# Nanobody variants against glycine cleavage system H protein

The target was the glycine cleavage system H protein of *Nostoc* sp.

Target sequence: MSSFEYPQDLRYLDTHEYVRLDGEIATIGITEFAVDQLGDVVFLELPDIGDLLTKGDTFGSIESVKAVENLNAPITGTVVERNEILVESPEAVADDPYGEGWFLKVRVNDPDEVNDALTADEYRAEVEGE

Starting nanobody (VHH), numbered sequentially along the chain: QVQLQESGGGLVQPGSSLRLSCAASGFTFSDYIMHWVRQAPGKGPEWVSIIADDPRRKNYATSVKGRFSISRDNPSKTLYLQMNSLRPEDSAVYYCARYILIPQPGYQFLVMDYRGQGTQVTVSS

A model of the two together, with the target as the first chain:
Amino acid sequence: MSSFEYPQDLRYLDTHEYVRLDGEIATIGITEFAVDQLGDVVFLELPDIGDLLTKGDTFGSIESVKAVENLNAPITGTVVERNEILVESPEAVADDPYGEGWFLKVRVNDPDEVNDALTADEYRAEVEGE
Amino acid sequence: QVQLQESGGGLVQPGSSLRLSCAASGFTFSDYIMHWVRQAPGKGPEWVSIIADDPRRKNYATSVKGRFSISRDNPSKTLYLQMNSLRPEDSAVYYCARYILIPQPGYQFLVMDYRGQGTQVTVSS
Repeated sequence: MSSFEYPQDLRYLDTHEYVRLDGEIATIGITEFAVDQLGDVVFLELPDIGDLLTKGDTFGSIESVKAVENLNAPITGTVVERNEILVESPEAVADDPYGEGWFLKVRVNDPDEVNDALTADEYRAEVEGE
Repeated sequence: QVQLQESGGGLVQPGSSLRLSCAASGFTFSDYIMHWVRQAPGKGPEWVSIIADDPRRKNYATSVKGRFSISRDNPSKTLYLQMNSLRPEDSAVYYCARYILIPQPGYQFLVMDYRGQGTQVTVSS
């Protein structure tokens, strides 16, 4: 069985967003699995720098040629960077979902909030039907 | 009845331009996301371009970005594809297609429910 990567330094939602926490800054994107499920991504709608994300709320949307999905916030915080290259050319998320394909960088209110999200092993079990 | 009729194809040399048109009838054209899809002999269908009900929301396959331009004129119920700098690999039957959203728990699928009969574009030196 071909498998996707599930980086161990990330935390995940069952809706396929990931968060990488580096001190007080969280990087948010979507998983390789989600990109594969979406196919050709054509539109990406993200909040502006300065906007507040609230954990559990929709913060944006992603649209491919075959699906439209909401993007759900894995943590609470304020947007400090927005990947403008990806917004302009959203198909590029498929090239490097965990690296260059990041969506937002967020200054988190409480770094411990990330512990509510799934580990890589838990996320893999979720998407692989276990 | 939903009908989509493509026109404007032809035989052209590399570097040429063509403008494809798609006349739509039998539905509220302005409410729908529209696509251009192409199919070369012996290949599967290839998505070319998308335009939303808001005509400012549009995108292109990487292979045509910068050369092709999609537009729509909702009053005349017409979809367009301007194709510039044509290459031999652009040779295909081009279809205009209507897509609909099918709601599912947690997300929505876009599926093609109608396409036209196509218009042939042949680019040869």

All structures and binding effects described here were computed, not measured.

## CDR2 and accompanying CDR3 positions

Step 1 combined R57M, K58A and Y107R. The binder's Arg57 had rested against target Phe43 and formed a salt bridge with target Glu63, while its Lys58 grazed Phe43 and its Tyr107 lay against target Glu69. The modelled interaction got weaker. No reliable pose emerged, and the three changes could not be judged separately.

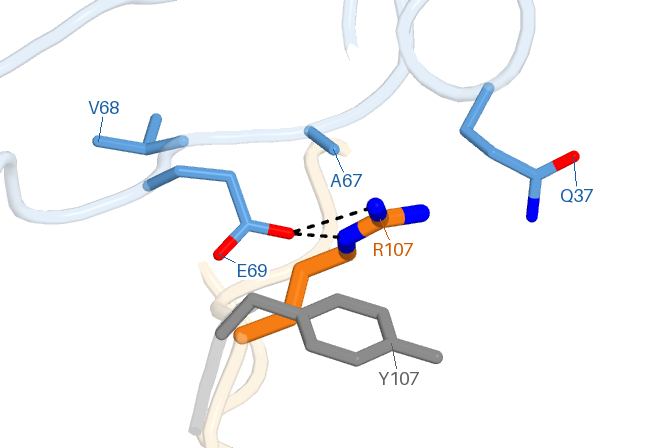
Y107R near target Ala67, Val68 and Glu69, with the old side chain gray, the new one orange and target residues blue. The close-ups each come from a single predicted structure, whose polar contacts are dashed; the text counts only contacts that most of the models share.

Step 2 applied I50Y, K58R and Y99G to the starting design. Binder Ile50 had packed against target Val42 and Phe43, whereas binder Lys58 and Tyr99 only brushed target Phe43 and Val65, respectively. The variant was predicted to bind more weakly. Its placement was uncertain; tyrosine may have crowded the hydrophobic contact, though either other change could have contributed.

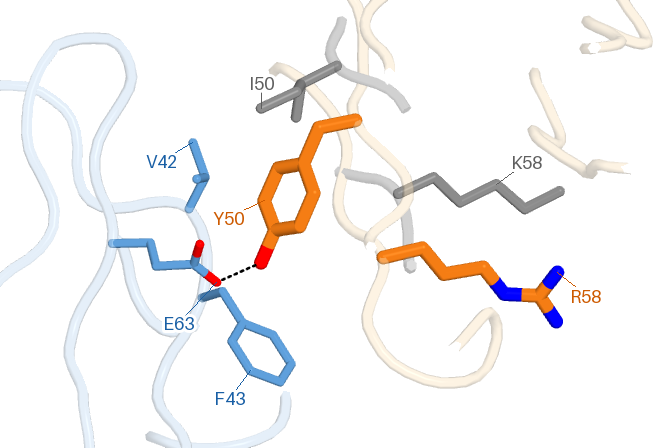
I50Y and K58R with target Val42, Phe43 and Glu63.

Step 3 was N59F alone. Binder Asn59 had touched target Val42 and hydrogen-bonded to its backbone. Predicted binding weakened. The new contacts were unresolved, but a phenyl ring cannot make that hydrogen bond and may also have been too bulky.

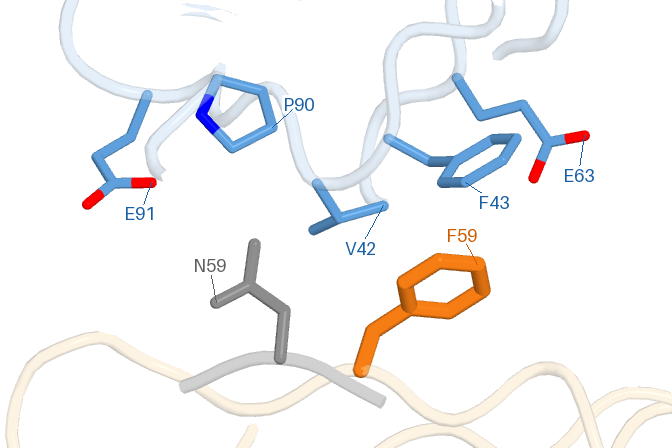
N59F with target Val42, Phe43, Pro90 and Glu91.

In step 4, R57Y replaced the binder arginine that met target Phe43 and Glu63. The result was a weaker modelled interaction, with no dependable pose. Tyrosine could in principle pack against phenylalanine, so the lost positive charge was a likelier cause.

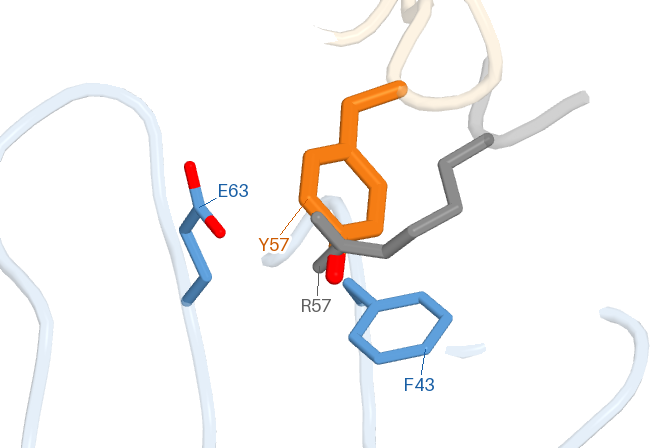
R57Y beside target Phe43 and Glu63.

Step 5, R57Q, put a neutral amide at the same contact with target Phe43 and Glu63. This variant was also predicted to bind more weakly. Its geometry was uncertain, but polarity alone apparently could not replace the salt bridge.

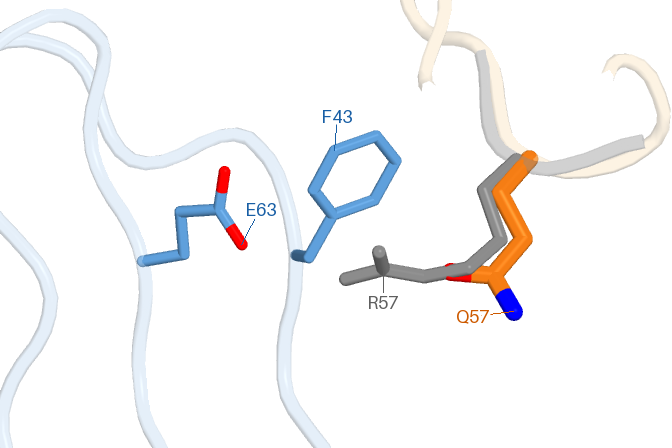
R57Q laid onto the earlier design's pose, beside target Phe43 and Glu63.

Step 6 grouped I50Y, N59S and Y99E. In the binder, Ile50 had covered target Val42 and Phe43, Asn59 had bonded to the Val42 backbone, and Tyr99 had skimmed target Val65. The computed interaction weakened, leaving the starting design as the current lead. No trustworthy pose was available to suggest which change mattered.

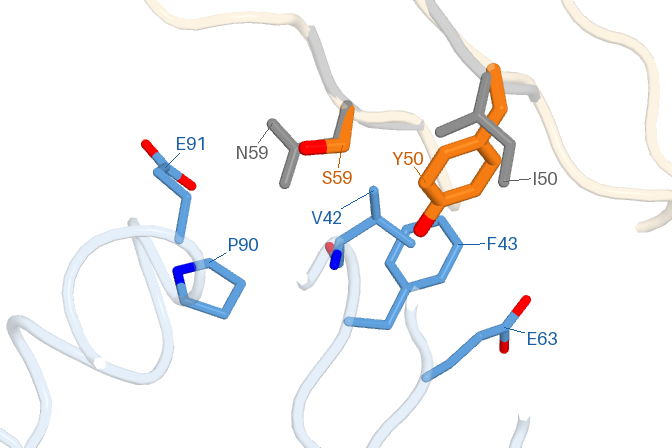
I50Y and N59S overlaid on the earlier design's pose, with target Val42, Phe43 and Glu91.

## CDR3 at the target's Val65–Lys66 loop

Step 7 introduced L110R. Binder Leu110 had packed against target Val65, Lys66 and Val68, with a backbone-to-backbone hydrogen bond to Lys66. The variant was predicted to bind far more tightly and became the current lead.

Binder Arg110 kept the backbone bond and the packing on Val65 and Lys66. It gave up Val68 but added a salt bridge to target Glu63 and a hydrogen bond to the backbone of target Ser64. Arginine probably suited this site because its long hydrocarbon stem could lie along the loop while its charged tip reached polar partners that leucine could not use.

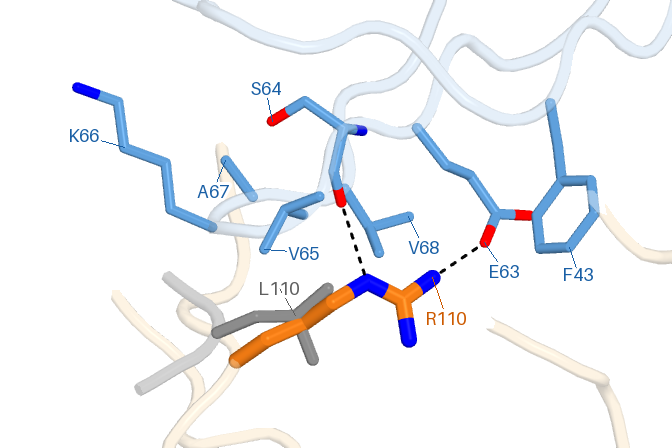
L110R with target Glu63, Ser64, Val65, Lys66 and Val68.

Step 8, R110D, exchanged that arginine, with its links to target Glu63 and Ser64, for aspartate. The modelled interaction became much weaker. The complex could not be placed reliably, but a short acidic side chain would probably lose packing and repel Glu63.

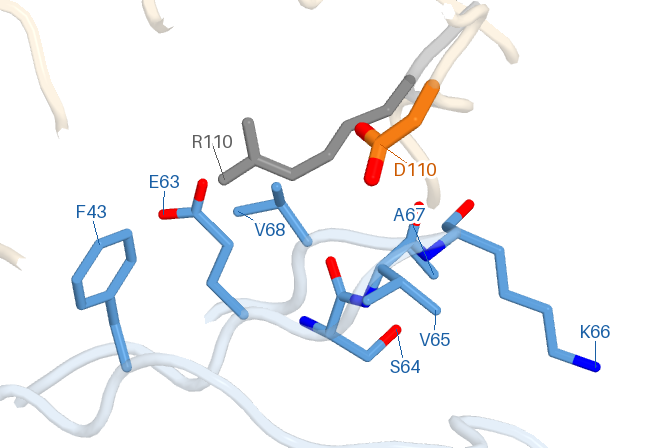
R110D with target Glu63, Ser64, Val65 and Lys66.

## Around target Val42, Glu63 and Val65

Step 9 made the change N59T. In the current lead, which carried L110R, binder Asn59 hydrogen-bonded to target Glu91 as well as to the Val42 backbone. Binding was predicted to be weaker. Threonine kept the bond and packing at Val42 and added contact with target Phe43, while binder Trp47 gained a hydrogen bond to target Asp40. The Glu91 bond disappeared, however, and that loss may have outweighed the additions.

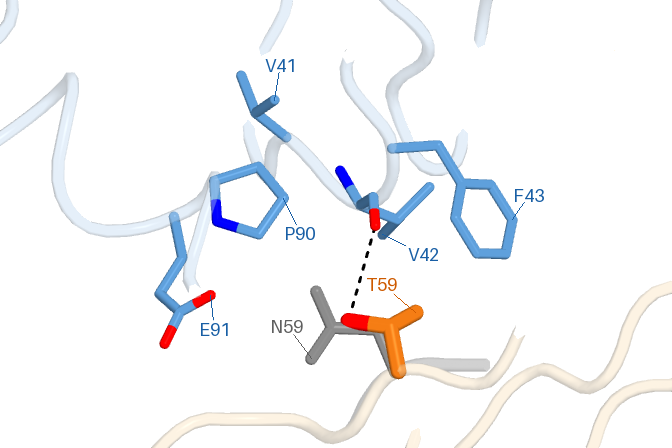
N59T with target Val42, Phe43 and Glu91.

Step 10 was R57I. Binder Arg57 now formed salt bridges with both target Glu45 and Glu63 while lying against Phe43. The computed interaction weakened sharply, and no clear pose remained. As with tyrosine and glutamine, an uncharged side chain seemed a poor match for this acidic patch.

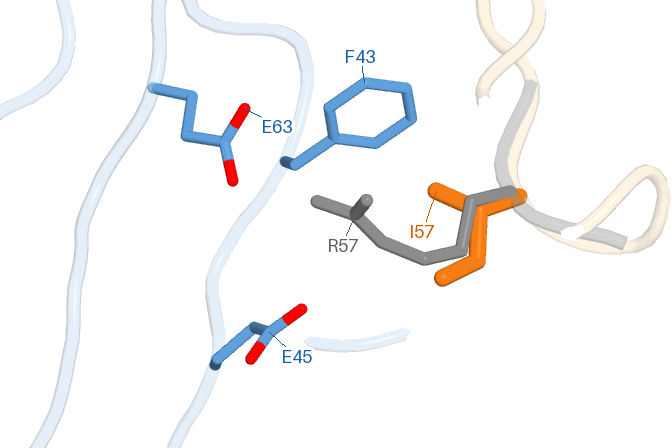
R57I laid onto the earlier design's pose, with target Phe43, Glu45 and Glu63.

In step 11, R110E replaced the binder arginine paired with target Glu63. The variant was predicted to bind far more weakly. Its contacts were uncertain, but since glutamate and the shorter aspartate both fared badly, charge reversal was the simplest explanation.

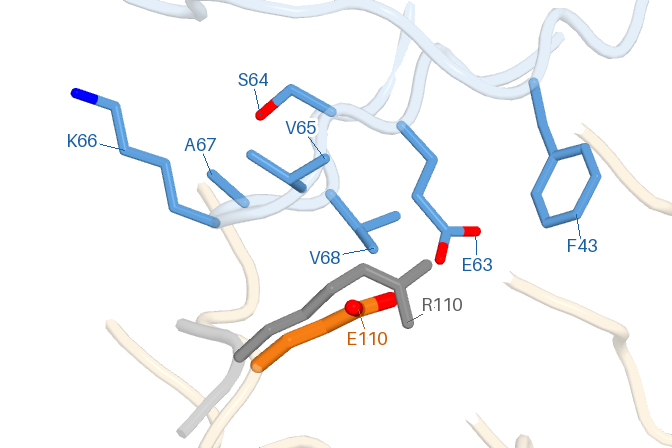
R110E with target Glu63, Ser64, Val65 and Lys66.

Step 12, M112L, altered a binder methionine that had no lasting contact with the target. The modelled interaction got much weaker, with no reliable pose. Contacts did not explain this; Met112 may have supported the shape of CDR3.

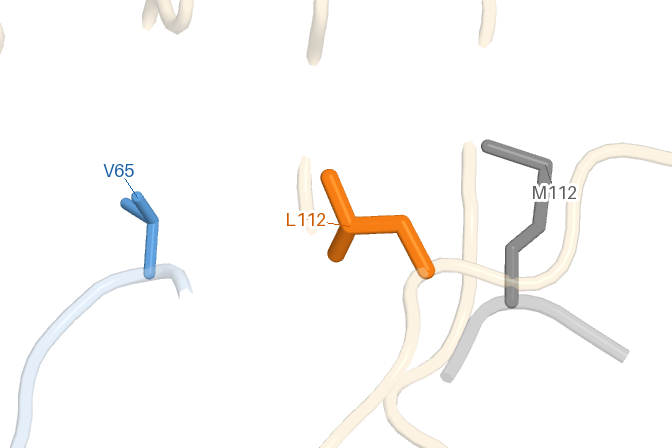
M112L with target Val65.

Step 13 tried N59M at the binder asparagine that bonded to target Val42 and Glu91. Predicted binding weakened greatly. Although the pose was unresolved, methionine lacks the amide that made both hydrogen bonds, which plausibly accounted for the loss.

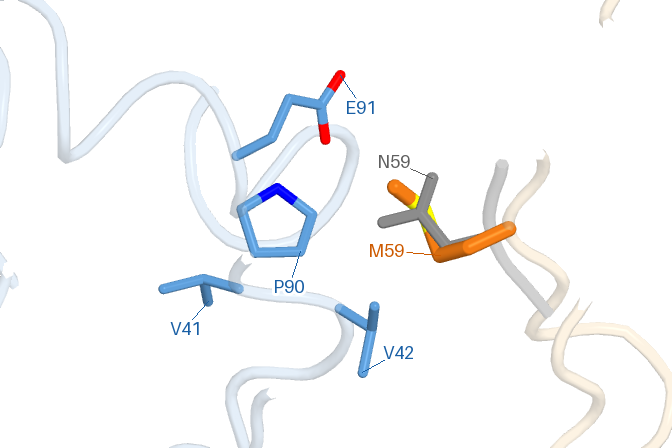
N59M with target Val41, Val42, Pro90 and Glu91.

Step 14 combined R57S, N59R and Y107I. The old binder residues had supplied, respectively, the salt bridges to target Glu45 and Glu63, the hydrogen bonds to target Val42 and Glu91, and packing on target Glu69. A far weaker modelled interaction followed, without a credible pose. This agreed with the single changes at positions 57 and 59, though no individual effect was isolated.

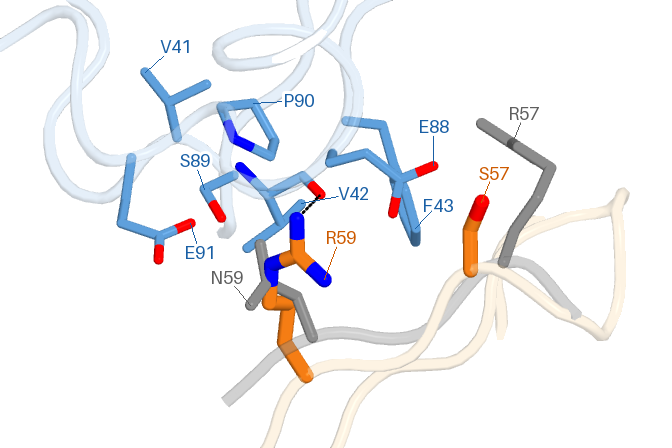
N59R and R57S with target Val42, Phe43, Pro90 and Glu91.

## CDR3 flanks and CDR2

Step 15 made the change F109L, where binder Phe109 had only grazed target Lys66. The modelled interaction got stronger, and this variant, carrying L110R and F109L, became the current lead. Leucine touched Lys66 just as lightly, so the contacts offered no explanation.

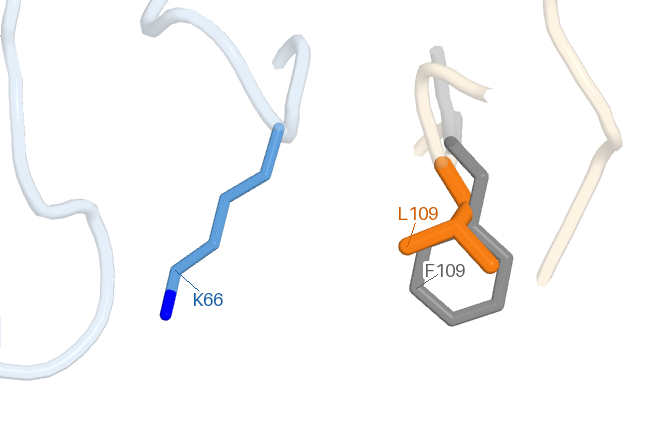
F109L beside target Lys66.

Step 16 brought together I50A, R57K and K58I. Binder Ile50 had sat against target Val42 and Phe43, binder Arg57 had bridged target Glu45 and Glu63, and binder Lys58 had brushed Phe43. The variant was predicted to bind much more weakly and could not be positioned with confidence. Keeping a positive charge at 57 was not enough in this combination; lysine's different tip or alanine's reduced packing may have mattered.

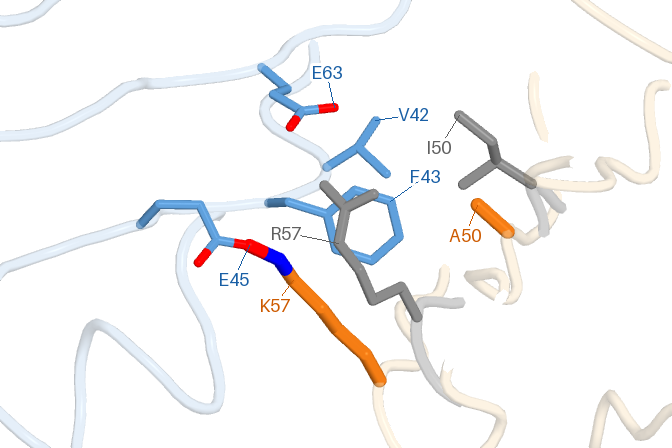
R57K and I50A with target Val42, Phe43, Glu45 and Glu63.

Step 17 combined D53P, Y99D and G106H, at binder positions with no steady target contact in the current lead. Binding was predicted to be tighter, and all three changes were carried forward. None of the new residues made steady contact either, but binder Tyr107 gained packing against target Ala67. A shift in loop shape was a possible reason, with no one change identifiable as the cause.

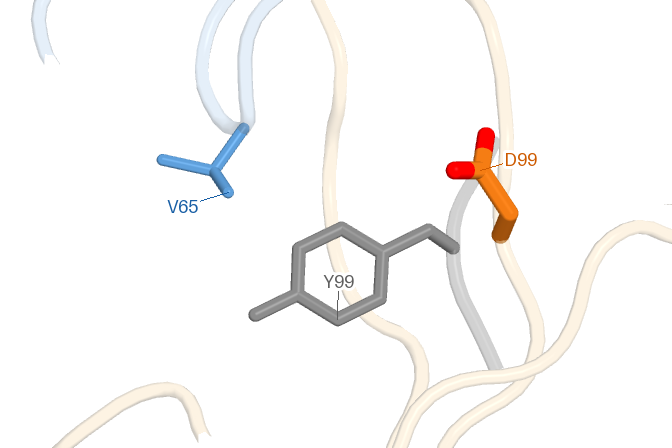
Y99D with target Val65.

Step 18 was Q108R. Binder Gln108 had formed a backbone-to-backbone hydrogen bond with target Val68. The modelled interaction was essentially unchanged, so the current lead stayed. Arginine preserved the bond and added packing on Val68, suggesting that this position worked mainly through its backbone.

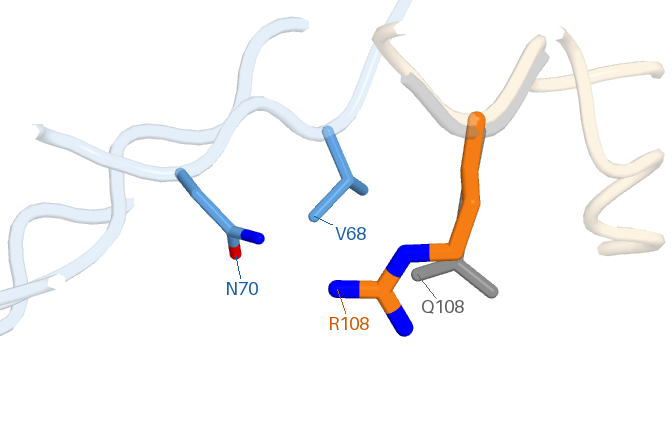
Q108R with target Val68 and Asn70.

## The whole interface

The best design came from step 17 and carried D53P, Y99D, G106H, F109L and L110R. It was predicted to bind far more tightly than the start, with a confidently modelled interface.

Final sequence: QVQLQESGGGLVQPGSSLRLSCAASGFTFSDYIMHWVRQAPGKGPEWVSIIAPDPRRKNYATSVKGRFSISRDNPSKTLYLQMNSLRPEDSAVYYCARDILIPQPHYQLRVMDYRGQGTQVTVSS

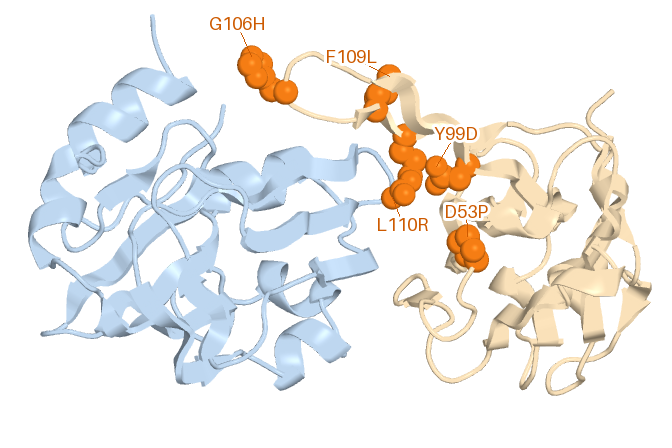
The final complex, with the target pale blue, the binder pale orange and side chains that differ from the start as orange spheres.

The predictions favored arginine at binder positions 57 and 110, each combining packing with charge pairing: Arg57 at target Phe43, Glu45 and Glu63, and Arg110 along target Glu63 to Lys66. At binder position 59 they favored asparagine, whose small amide reached both the target's Val42 backbone and its Glu91.

Hydrophobic binder residues surrounded these contacts, with Trp47 on target Val42 and Val65, Ile50 on target Val42 and Phe43, Leu101 on target Val68, and Tyr107 on target Ala67 and Glu69. Binder Lys65 added a salt bridge to target Glu91. None of these five was changed alone, so their individual importance remained open. Binder position 108 accepted glutamine or arginine, and leucine was preferred to phenylalanine at 109.

The changes to avoid, according to the predictions, were acidic residues at 110, uncharged residues at 57, replacements that gave up the hydrogen bonds of Asn59, and leucine in place of Met112, even though that methionine made no steady contact with the target.